Target, an ABM domain-containing protein: MVFAKTPKKDYYACIFSSIRTSEYNEEYNKMADEMDELAKSQDGYLGIESTRNDHSRFGITVSYWESLNSIKNWKDNSNHKIAQKFGITNWYEHYEIRICQVKYSYSKETQK

Starting minibinder: SRKLRRILREFVREARNAKNPDDAVNILLKYFDKFMAERKRLKRNGASGKERQEFREYFAEFIRAAIKALREHGVKLSPWLLHFLLFVARNIQ

Modelled complex:
């Protein structure tokens, strides 16, 4: 797990919270890694942070973007759309997606 | 079954007539939903092993036809997505 390096303000977060099913986890992880790599090449991508609890299968992925349009273009990416449809249908018991504007941020290093 | 065969034939016809790459993707997603609805019905009704195997065969044909249609309409599939689609086709229950 590595922290994304984002601006201090004026960017957006796409928050994906989910509970995965218990089946095909290795194949899902590979597809998720592939989609994470694809996201890095998208215009406006700023970073990604994610974690998942293996026992409860609850996980959170936050991707960071320069604009709402960047998020829309990523959502409309053909490979991402197809991967999400298959994943949502087969690999999630439940999920929530929230789009937020980051108006201010700080870190341990900048809290001074 | 007659319903699965009809869904597949309708997909092939619509996909052939897709207007652009985005249309082809949306047609795929629409028919994927139709196959999943039939899968859900089969699970709910306690489908036989033969009925489940028939579903898998038609679904595999759907995935192969979908890959072909996407390519014909200029949709570039990453190698991992292609592998994943074929994996799902072989392993769907």
């Amino acid at each position: 797990m590595v922290f994304a390096k984002t601006p201090k303000k004026d960017y957006y977060a796409c928050i994906f919270s989910s509970i995965r099913t218990s089946e095909y986890n290795e194949e899902y992880n590979k597809m998720a890694d592939e989609m994470d790599e694809l996201a890095k090449s998208q215009d406006g991508y700023l970073g990604i942070e994610s974690t998942r609890n293996d026992h409860s299968r609850f996980g959170i992925t936050v991707s960071y973007w320069e604009s709402l349009n960047s998020i829309k273009n990523w959502k409309d990416n053909s490979n991402h759309k197809i991967a999400q449809k298959f994943g949502i249908t087969n690999w999630y018991e439940h999920y929530e997606i929230r789009i937020c504007q980051v108006k201010y941020s700080y870190s341990k290093e900048t809290q001074k | 079954s007659r319903k699965l065969r009809r869904i597949l034939r309708e997909f092939v016809r619509e996909a052939r007539n897709a207007k652009n790459p985005d249309d082809a993707v949306n047609i795929l997603l629409k028919y994927f939903d139709k196959f999943m609805a039939e899968r859900k019905r089969l699970k709910r009704n306690g489908a036989s092993g033969k009925e489940r195997q028939e579903f898998r065969e038609y679904f595999a044909e759907f995935i192969r036809a979908a890959i072909k249609a996407l390519r014909e309409h200029g949709v570039k599939l990453s190698p991992w997505l292609l592998h994943f689609l074929l994996f799902v086709a072989r392993n769907i229950q």

All structures and binding effects described here are computed predictions, not experimental observations.

## Round 1

Taken as a set, L29E/R52L/L77I/W80Y appears binding-neutral in the predictions, so the starting design remains the reference, the best design so far. In binder helix 2, E29 trades leucine's nonpolar contact with target K81 for a salt bridge. In helix 4, Y80 keeps tryptophan's contacts with target K30 and E34 and adds M31, suggesting that a smaller ring suffices. Binder residue 77, in a loop, stays peripheral, and residue 52 stays off the interface.

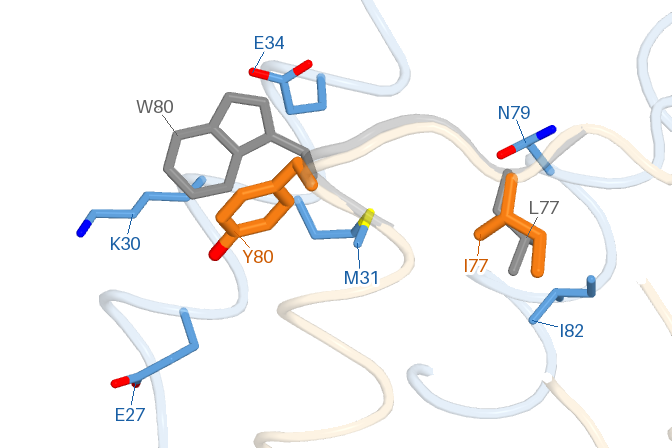
W80Y and L77I near target K30, M31, E34, N79 and I82, with old side chains gray, new ones orange and target residues blue. The close-ups each come from a single predicted structure, whose polar contacts are dashed; some don't hold up in repeat predictions, and the text doesn't count them.

## Round 2

Introducing L77Y/W80M lowers the binder's predicted affinity. M80 still reaches target E34 but loses K30, while Y77 only grazes target N79. A flexible methionine may cover the aliphatic stems of those charged residues less well than a flat ring, although either change could be responsible.

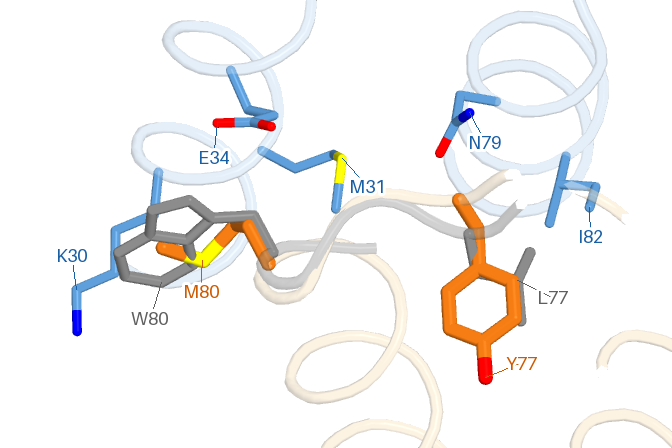
W80M and L77Y with target K30, M31, E34, N79 and I82.

## Round 3

With F32L/R39K/L70I/L77A, predicted affinity falls sharply, and the binder cannot be placed reliably. In the reference, F32 of helix 2 lies against target K85, F86 and T89, while the other changed residues only skim the target. Losing that broad aromatic surface is a plausible cause, but is not isolated here.

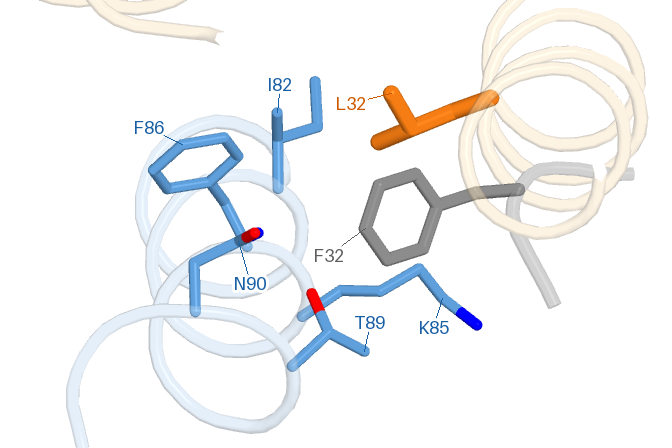
F32L with target I82, K85, F86, T89 and N90.

## Round 4

For L29Q/F32S/L81K/F87N, the computed effect is strongly unfavorable, again without a trustworthy binding geometry. Every change replaces a hydrophobic interface residue with a polar one. Besides the helix 2 contacts, this puts helix 4 at risk: binder L81 normally nestles among target N79, I82 and A83, and binder F87 covers target Y24 and E27.

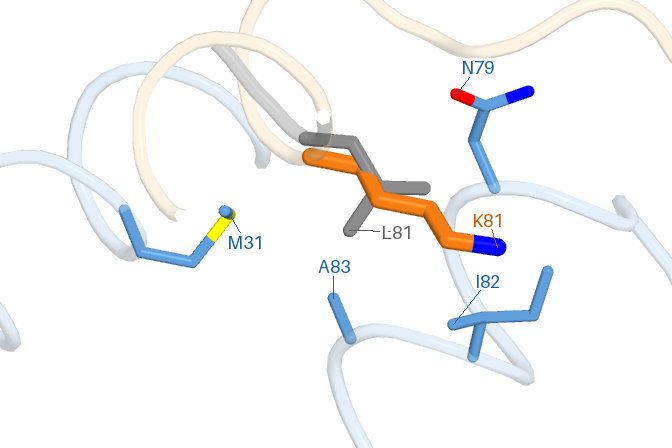
L81K laid onto the reference pose, with target M31, N79, I82 and A83.

## Round 5

In the N26D/E57S variant, predicted recognition of the target is essentially intact, and the reference stands. In binder helix 2, a hydrogen bond from N26 to target K81 becomes a salt bridge from D26. Binder residue 57 lies off the interface. Pairing charges may gain little because both must give up some hydration.

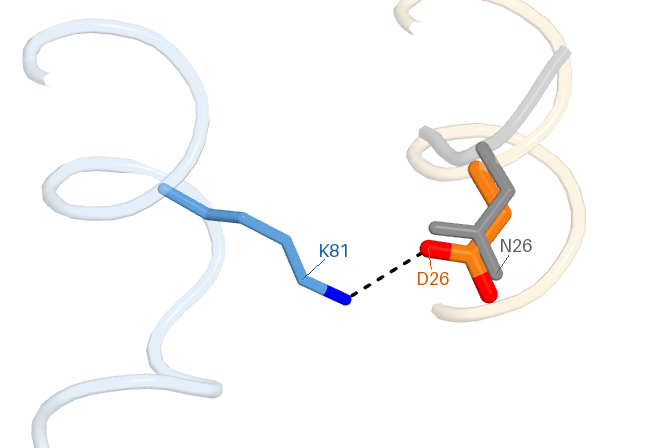
N26D with target K81.

## Round 6

Consider R39E/L70F. It is predicted to hurt binding badly, leaving no dependable model of the complex. Binder R39 only brushes target N90, and L70 only brushes target I82, so lost contacts hardly explain this. The charge reversal might matter, or the larger ring in helix 3 might disturb the binder's own fold.

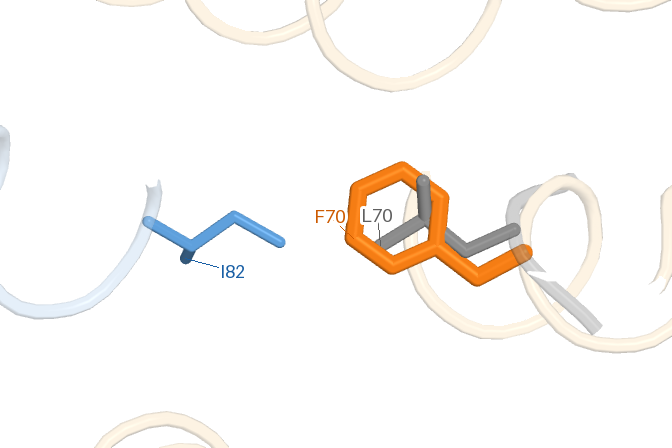
L70F laid onto the reference pose, with target I82.

## Round 7

Taken together, L85M/Q93K is predicted to favor binding and becomes the reference. In binder helix 4, L85 meets target F86, whereas the longer, unbranched M85 reaches both F86 and I82. Binder W80 also gains target M31, while the terminal residue 93 still only skirts target Y24. Better filling of the hydrophobic patch is the likelier explanation, though the lysine may contribute.

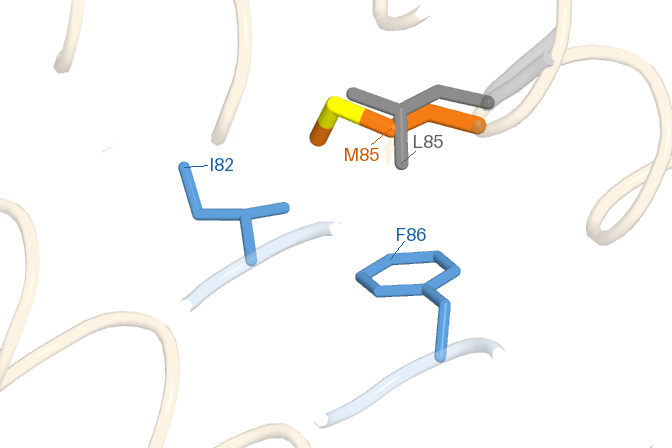
L85M with target I82 and F86.

## Round 8

Introducing D33E/M36K/V75Q/F84I greatly reduces predicted affinity, and no reliable pose emerges. Binder F84, in helix 4, normally sits among target M31, F86 and W91, which a short, branched isoleucine would probably struggle to span. The changes also disturb binder D33's salt bridge to target K85 and M36's contact with target T89, so blame cannot be assigned.

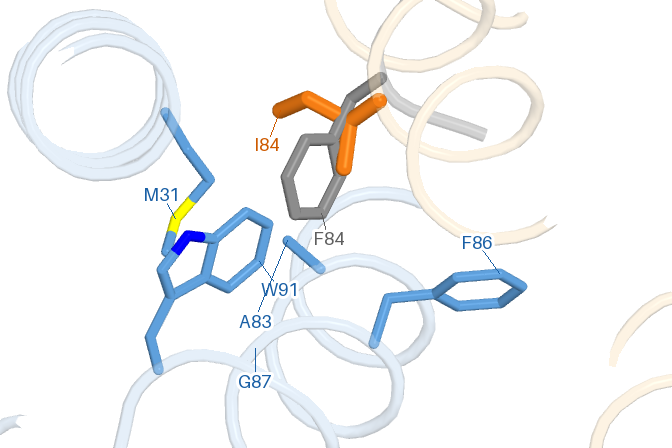
F84I with target M31, A83, F86, G87 and W91.

## Round 9

With V25I/F84Y, modelled affinity drops steeply. Binder Y84 retains phenylalanine's partners, target M31, F86 and W91, but brings a hydroxyl into largely nonpolar surroundings, where shedding water may be costly. In helix 2, I25 touches target S78 instead of I82, giving up a hydrophobic partner. Either small addition could be the problem.

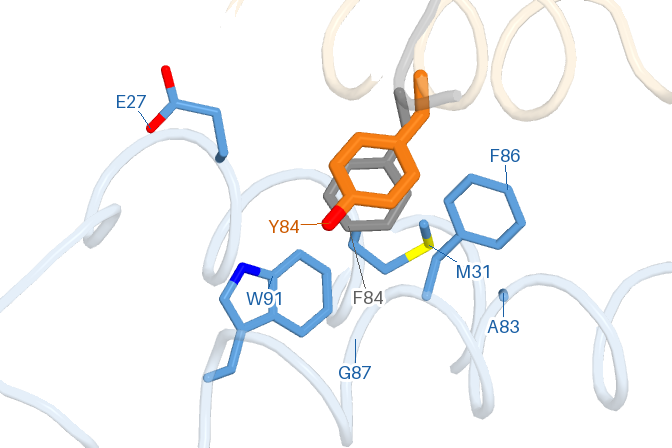
F84Y with target E27, M31, A83, F86, G87 and W91.

## Round 10

For M36T/I63M, the predicted effect on binding is unfavorable. Binder T36 is short and keeps only a marginal contact with target T89, which methionine reached comfortably. In helix 3, M63 meets target F86 as isoleucine did. The lost reach at 36 is the visible difference, but a longer, more flexible residue at 63 may also fit poorly.

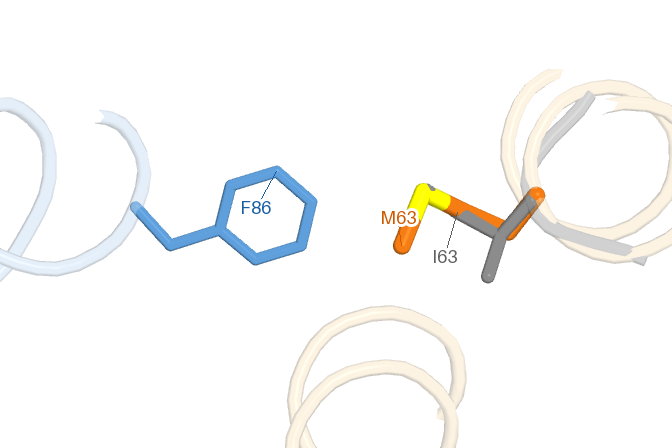
I63M with target F86.

## Round 11

In the R39Y/F87L variant, predicted recognition is poorer. Binder L87 keeps target E27 but loses Y24, suggesting that the ring helps by meeting another aromatic side chain. Binder Y39 also gives up arginine's faint contacts with target T89 and N90.

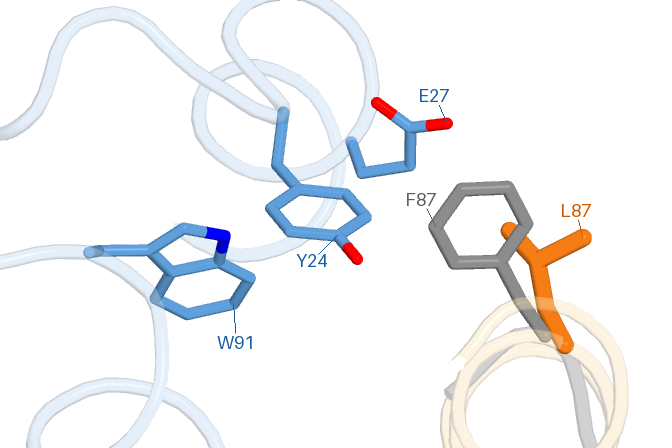
F87L with target Y24, E27 and W91.

## Round 12

Now take L29F/F32I/L81M/F84Y, which is predicted to hurt binding severely. Binder I32 keeps target K85 but loses F86 and T89, and the binder's V25 and N26 let go of target I82 and K81. There are gains too: binder F29 adds target I82, M81 adds M31, and Y84 adds E27 and hydrogen-bonds to W91. These apparently cannot make up for a loosened helix 2 or any cost of the hydroxyl.

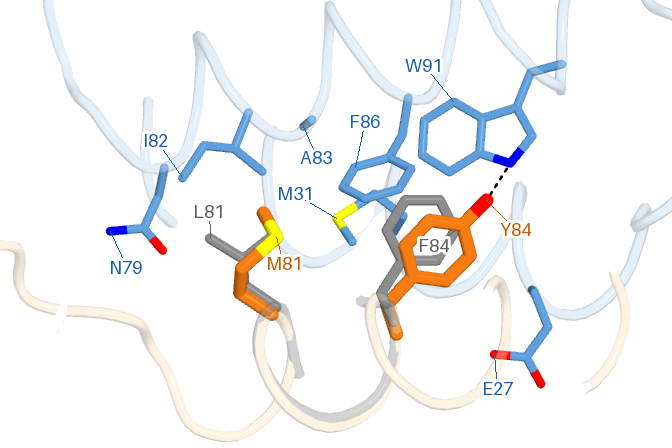
F84Y and L81M with target E27, M31, N79, I82, A83, F86 and W91.

## Round 13

As a pair, L29E/F32E appears to disfavor binding strongly in the predictions. The pose shifts, and binder W80 loses target K30, M31 and E34. Binder E32 keeps target K85 and F86 but loses T89, and neither glutamate forms a salt bridge. Since L29E was tolerated in round 1, suspicion falls on placing a charge at 32, beside the target's F86 ring.

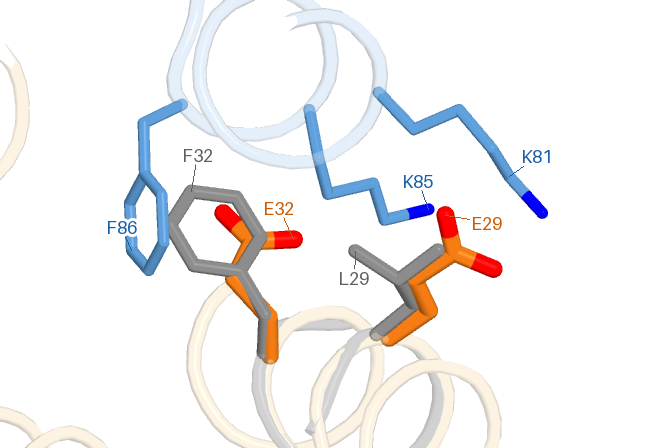
F32E and L29E with target K81, K85 and F86, the old binder laid onto the new pose.

## Round 14

Introducing N26D/K50R/A60L/I63V raises predicted affinity, and this design becomes the reference. Binder D26 forms a salt bridge to target K81, the smaller V63 preserves contact with target F86, and binder F84 gains target G87. R50 and L60 lie in helix 3, clear of the target. N26D brought no evident gain in round 5, so the helix 3 changes may matter, perhaps by adjusting how the binder's helices sit together.

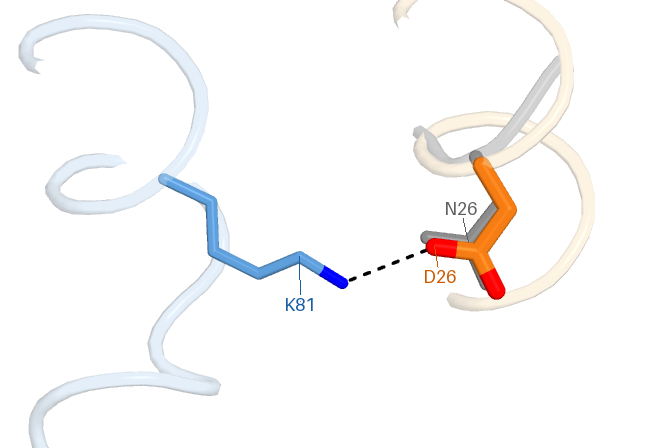
N26D with target K81.

## Round 15

With F32E/V63M, computed affinity falls a long way. Binder E32 hydrogen-bonds to target T89 and still touches K85, but loses F86, which binder M63 continues to meet. Binder F84 loses target G87, and binder N91 loses target Y24. A hydrogen bond seems a poor substitute for the ring at 32, though M63 also featured in the setback of round 10.

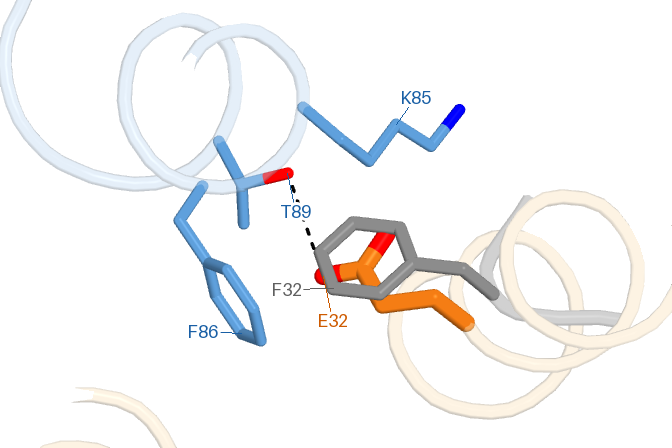
F32E with target K85, F86 and T89.

## Round 16

For L77Y/H83N, the modelled effect on binding is unfavorable. Binder Y77 grazes target N79 and drops leucine's faint contact with I82, while binder residue 83 stays off the interface. The contacts explain little. L77Y also appeared in the decline of round 2, hinting that this loop position accommodates a bulky ring poorly.

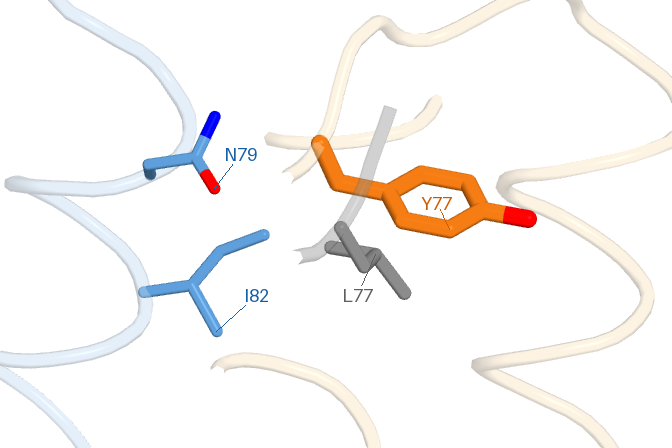
L77Y with target N79 and I82.

## Round 17

In the S78K/W80Y variant, predicted recognition is better, making it the reference. In the loop before helix 4, binder K78 keeps serine's backbone hydrogen bond to target N79 and lays its long side chain against E34 and M35. Binder Y80 retains target K30 and E34, and the backbones of binder residues 80 and 81 now hydrogen-bond to E34. Binder F84 gains target Y28, although binder N91 loses Y24. W80Y was part of a neutral set in round 1, so the benefit may depend on the lysine or on the pairing.

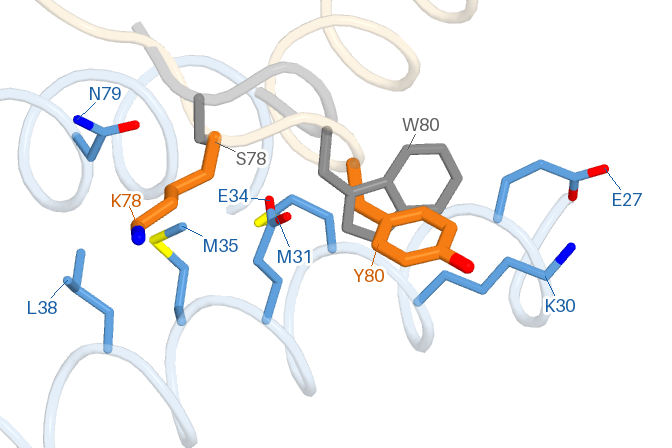
W80Y and S78K with target E27, K30, M31, E34, M35, L38 and N79.

## Round 18

Turn to L81Q/F87M, which is predicted to hurt binding. Binder Q81 hydrogen-bonds to target N79 but loses leucine's contacts with I82 and A83 and its backbone bond to E34. Binder K78 also lets go of target E34, M35 and N79. Because binder M87 keeps target Y24 and E27 and adds W91, the polar residue at 81 looks the likelier cause.

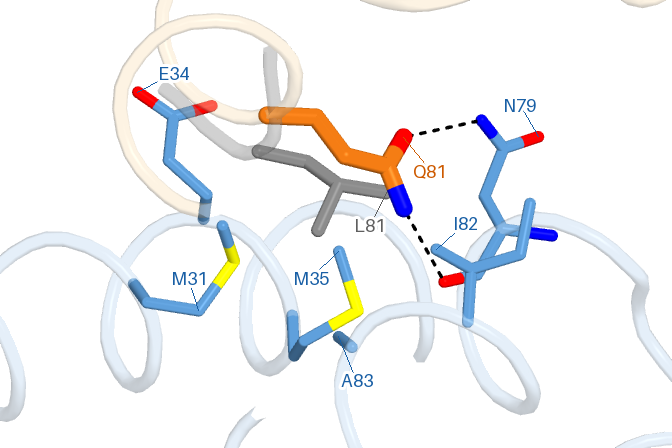
L81Q with target M31, E34, M35, N79, I82 and A83.

## Round 19

Taken together, V63T/Y80W is predicted to disfavor binding. Binder W80 moves away from target K30 to lie against E34, M35 and A83. Binder K78 loses target E34 and M35, and the backbone bonds from binder residues 80 and 81 to E34 disappear, suggesting that the larger ring competes with the lysine for space. Binder T63 still meets target F86, but its hydroxyl may suit that nonpolar partner poorly.

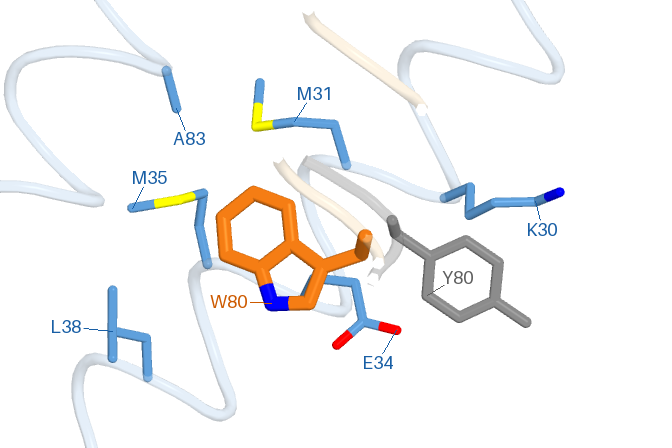
Y80W with target K30, M31, E34, M35, L38 and A83.

## What the predictions favor

The best design comes from round 17. It carries N26D/K50R/A60L/I63V/S78K/W80Y/L85M/Q93K and is predicted to bind far better than the start, with a confidently modelled interface.

Final sequence: SRKLRRILREFVREARNAKNPDDAVDILLKYFDKFMAERKRLKRNGASGRERQEFREYFLEFVRAAIKALREHGVKLKPYLLHFMLFVARNIK

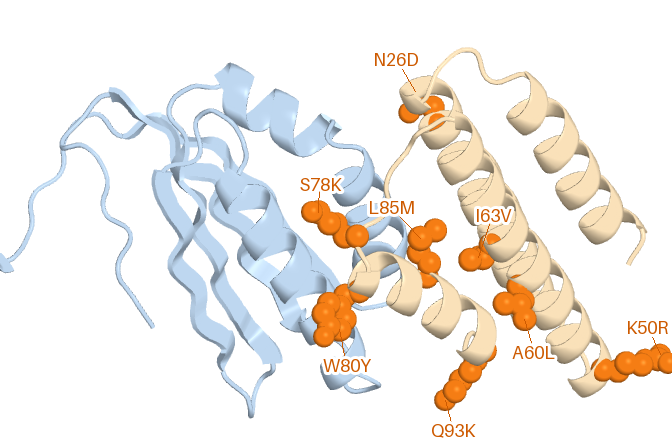
The final complex, with the target pale blue, the binder pale orange and side chains that differ from the start as orange spheres.

The predictions favor nonpolar cover for the target's M31, I82, F86 and W91. On the binder, that means phenylalanine at 32 and 84, leucine at 81, methionine at 85, and compact aliphatic residues at 25, 63 and 88. Phenylalanine at 87 extends the interface to target Y24. Every design that replaces F32 or F84 fares far worse, although other changes always come along.

Around this core, the models favor binder K78 with Y80, covering target K30, E34 and M35 while the nearby backbone hydrogen-bonds to E34 and N79. In the final model, binder D26 and D33 pair with target K81 and K85, binder K93 pairs with target E23, and binder R39 hydrogen-bonds to target N90. Their individual worth is untested.

The predictions argue against polar or charged residues at binder positions 32, 63 and 81, tyrosine at 84, a bulky ring at 77, and tryptophan at 80 beside K78. They also counsel caution at 36, 39 and 70, despite modest contacts. Above all, they favor keeping the hydrophobic fit over trading it for a new hydrogen bond.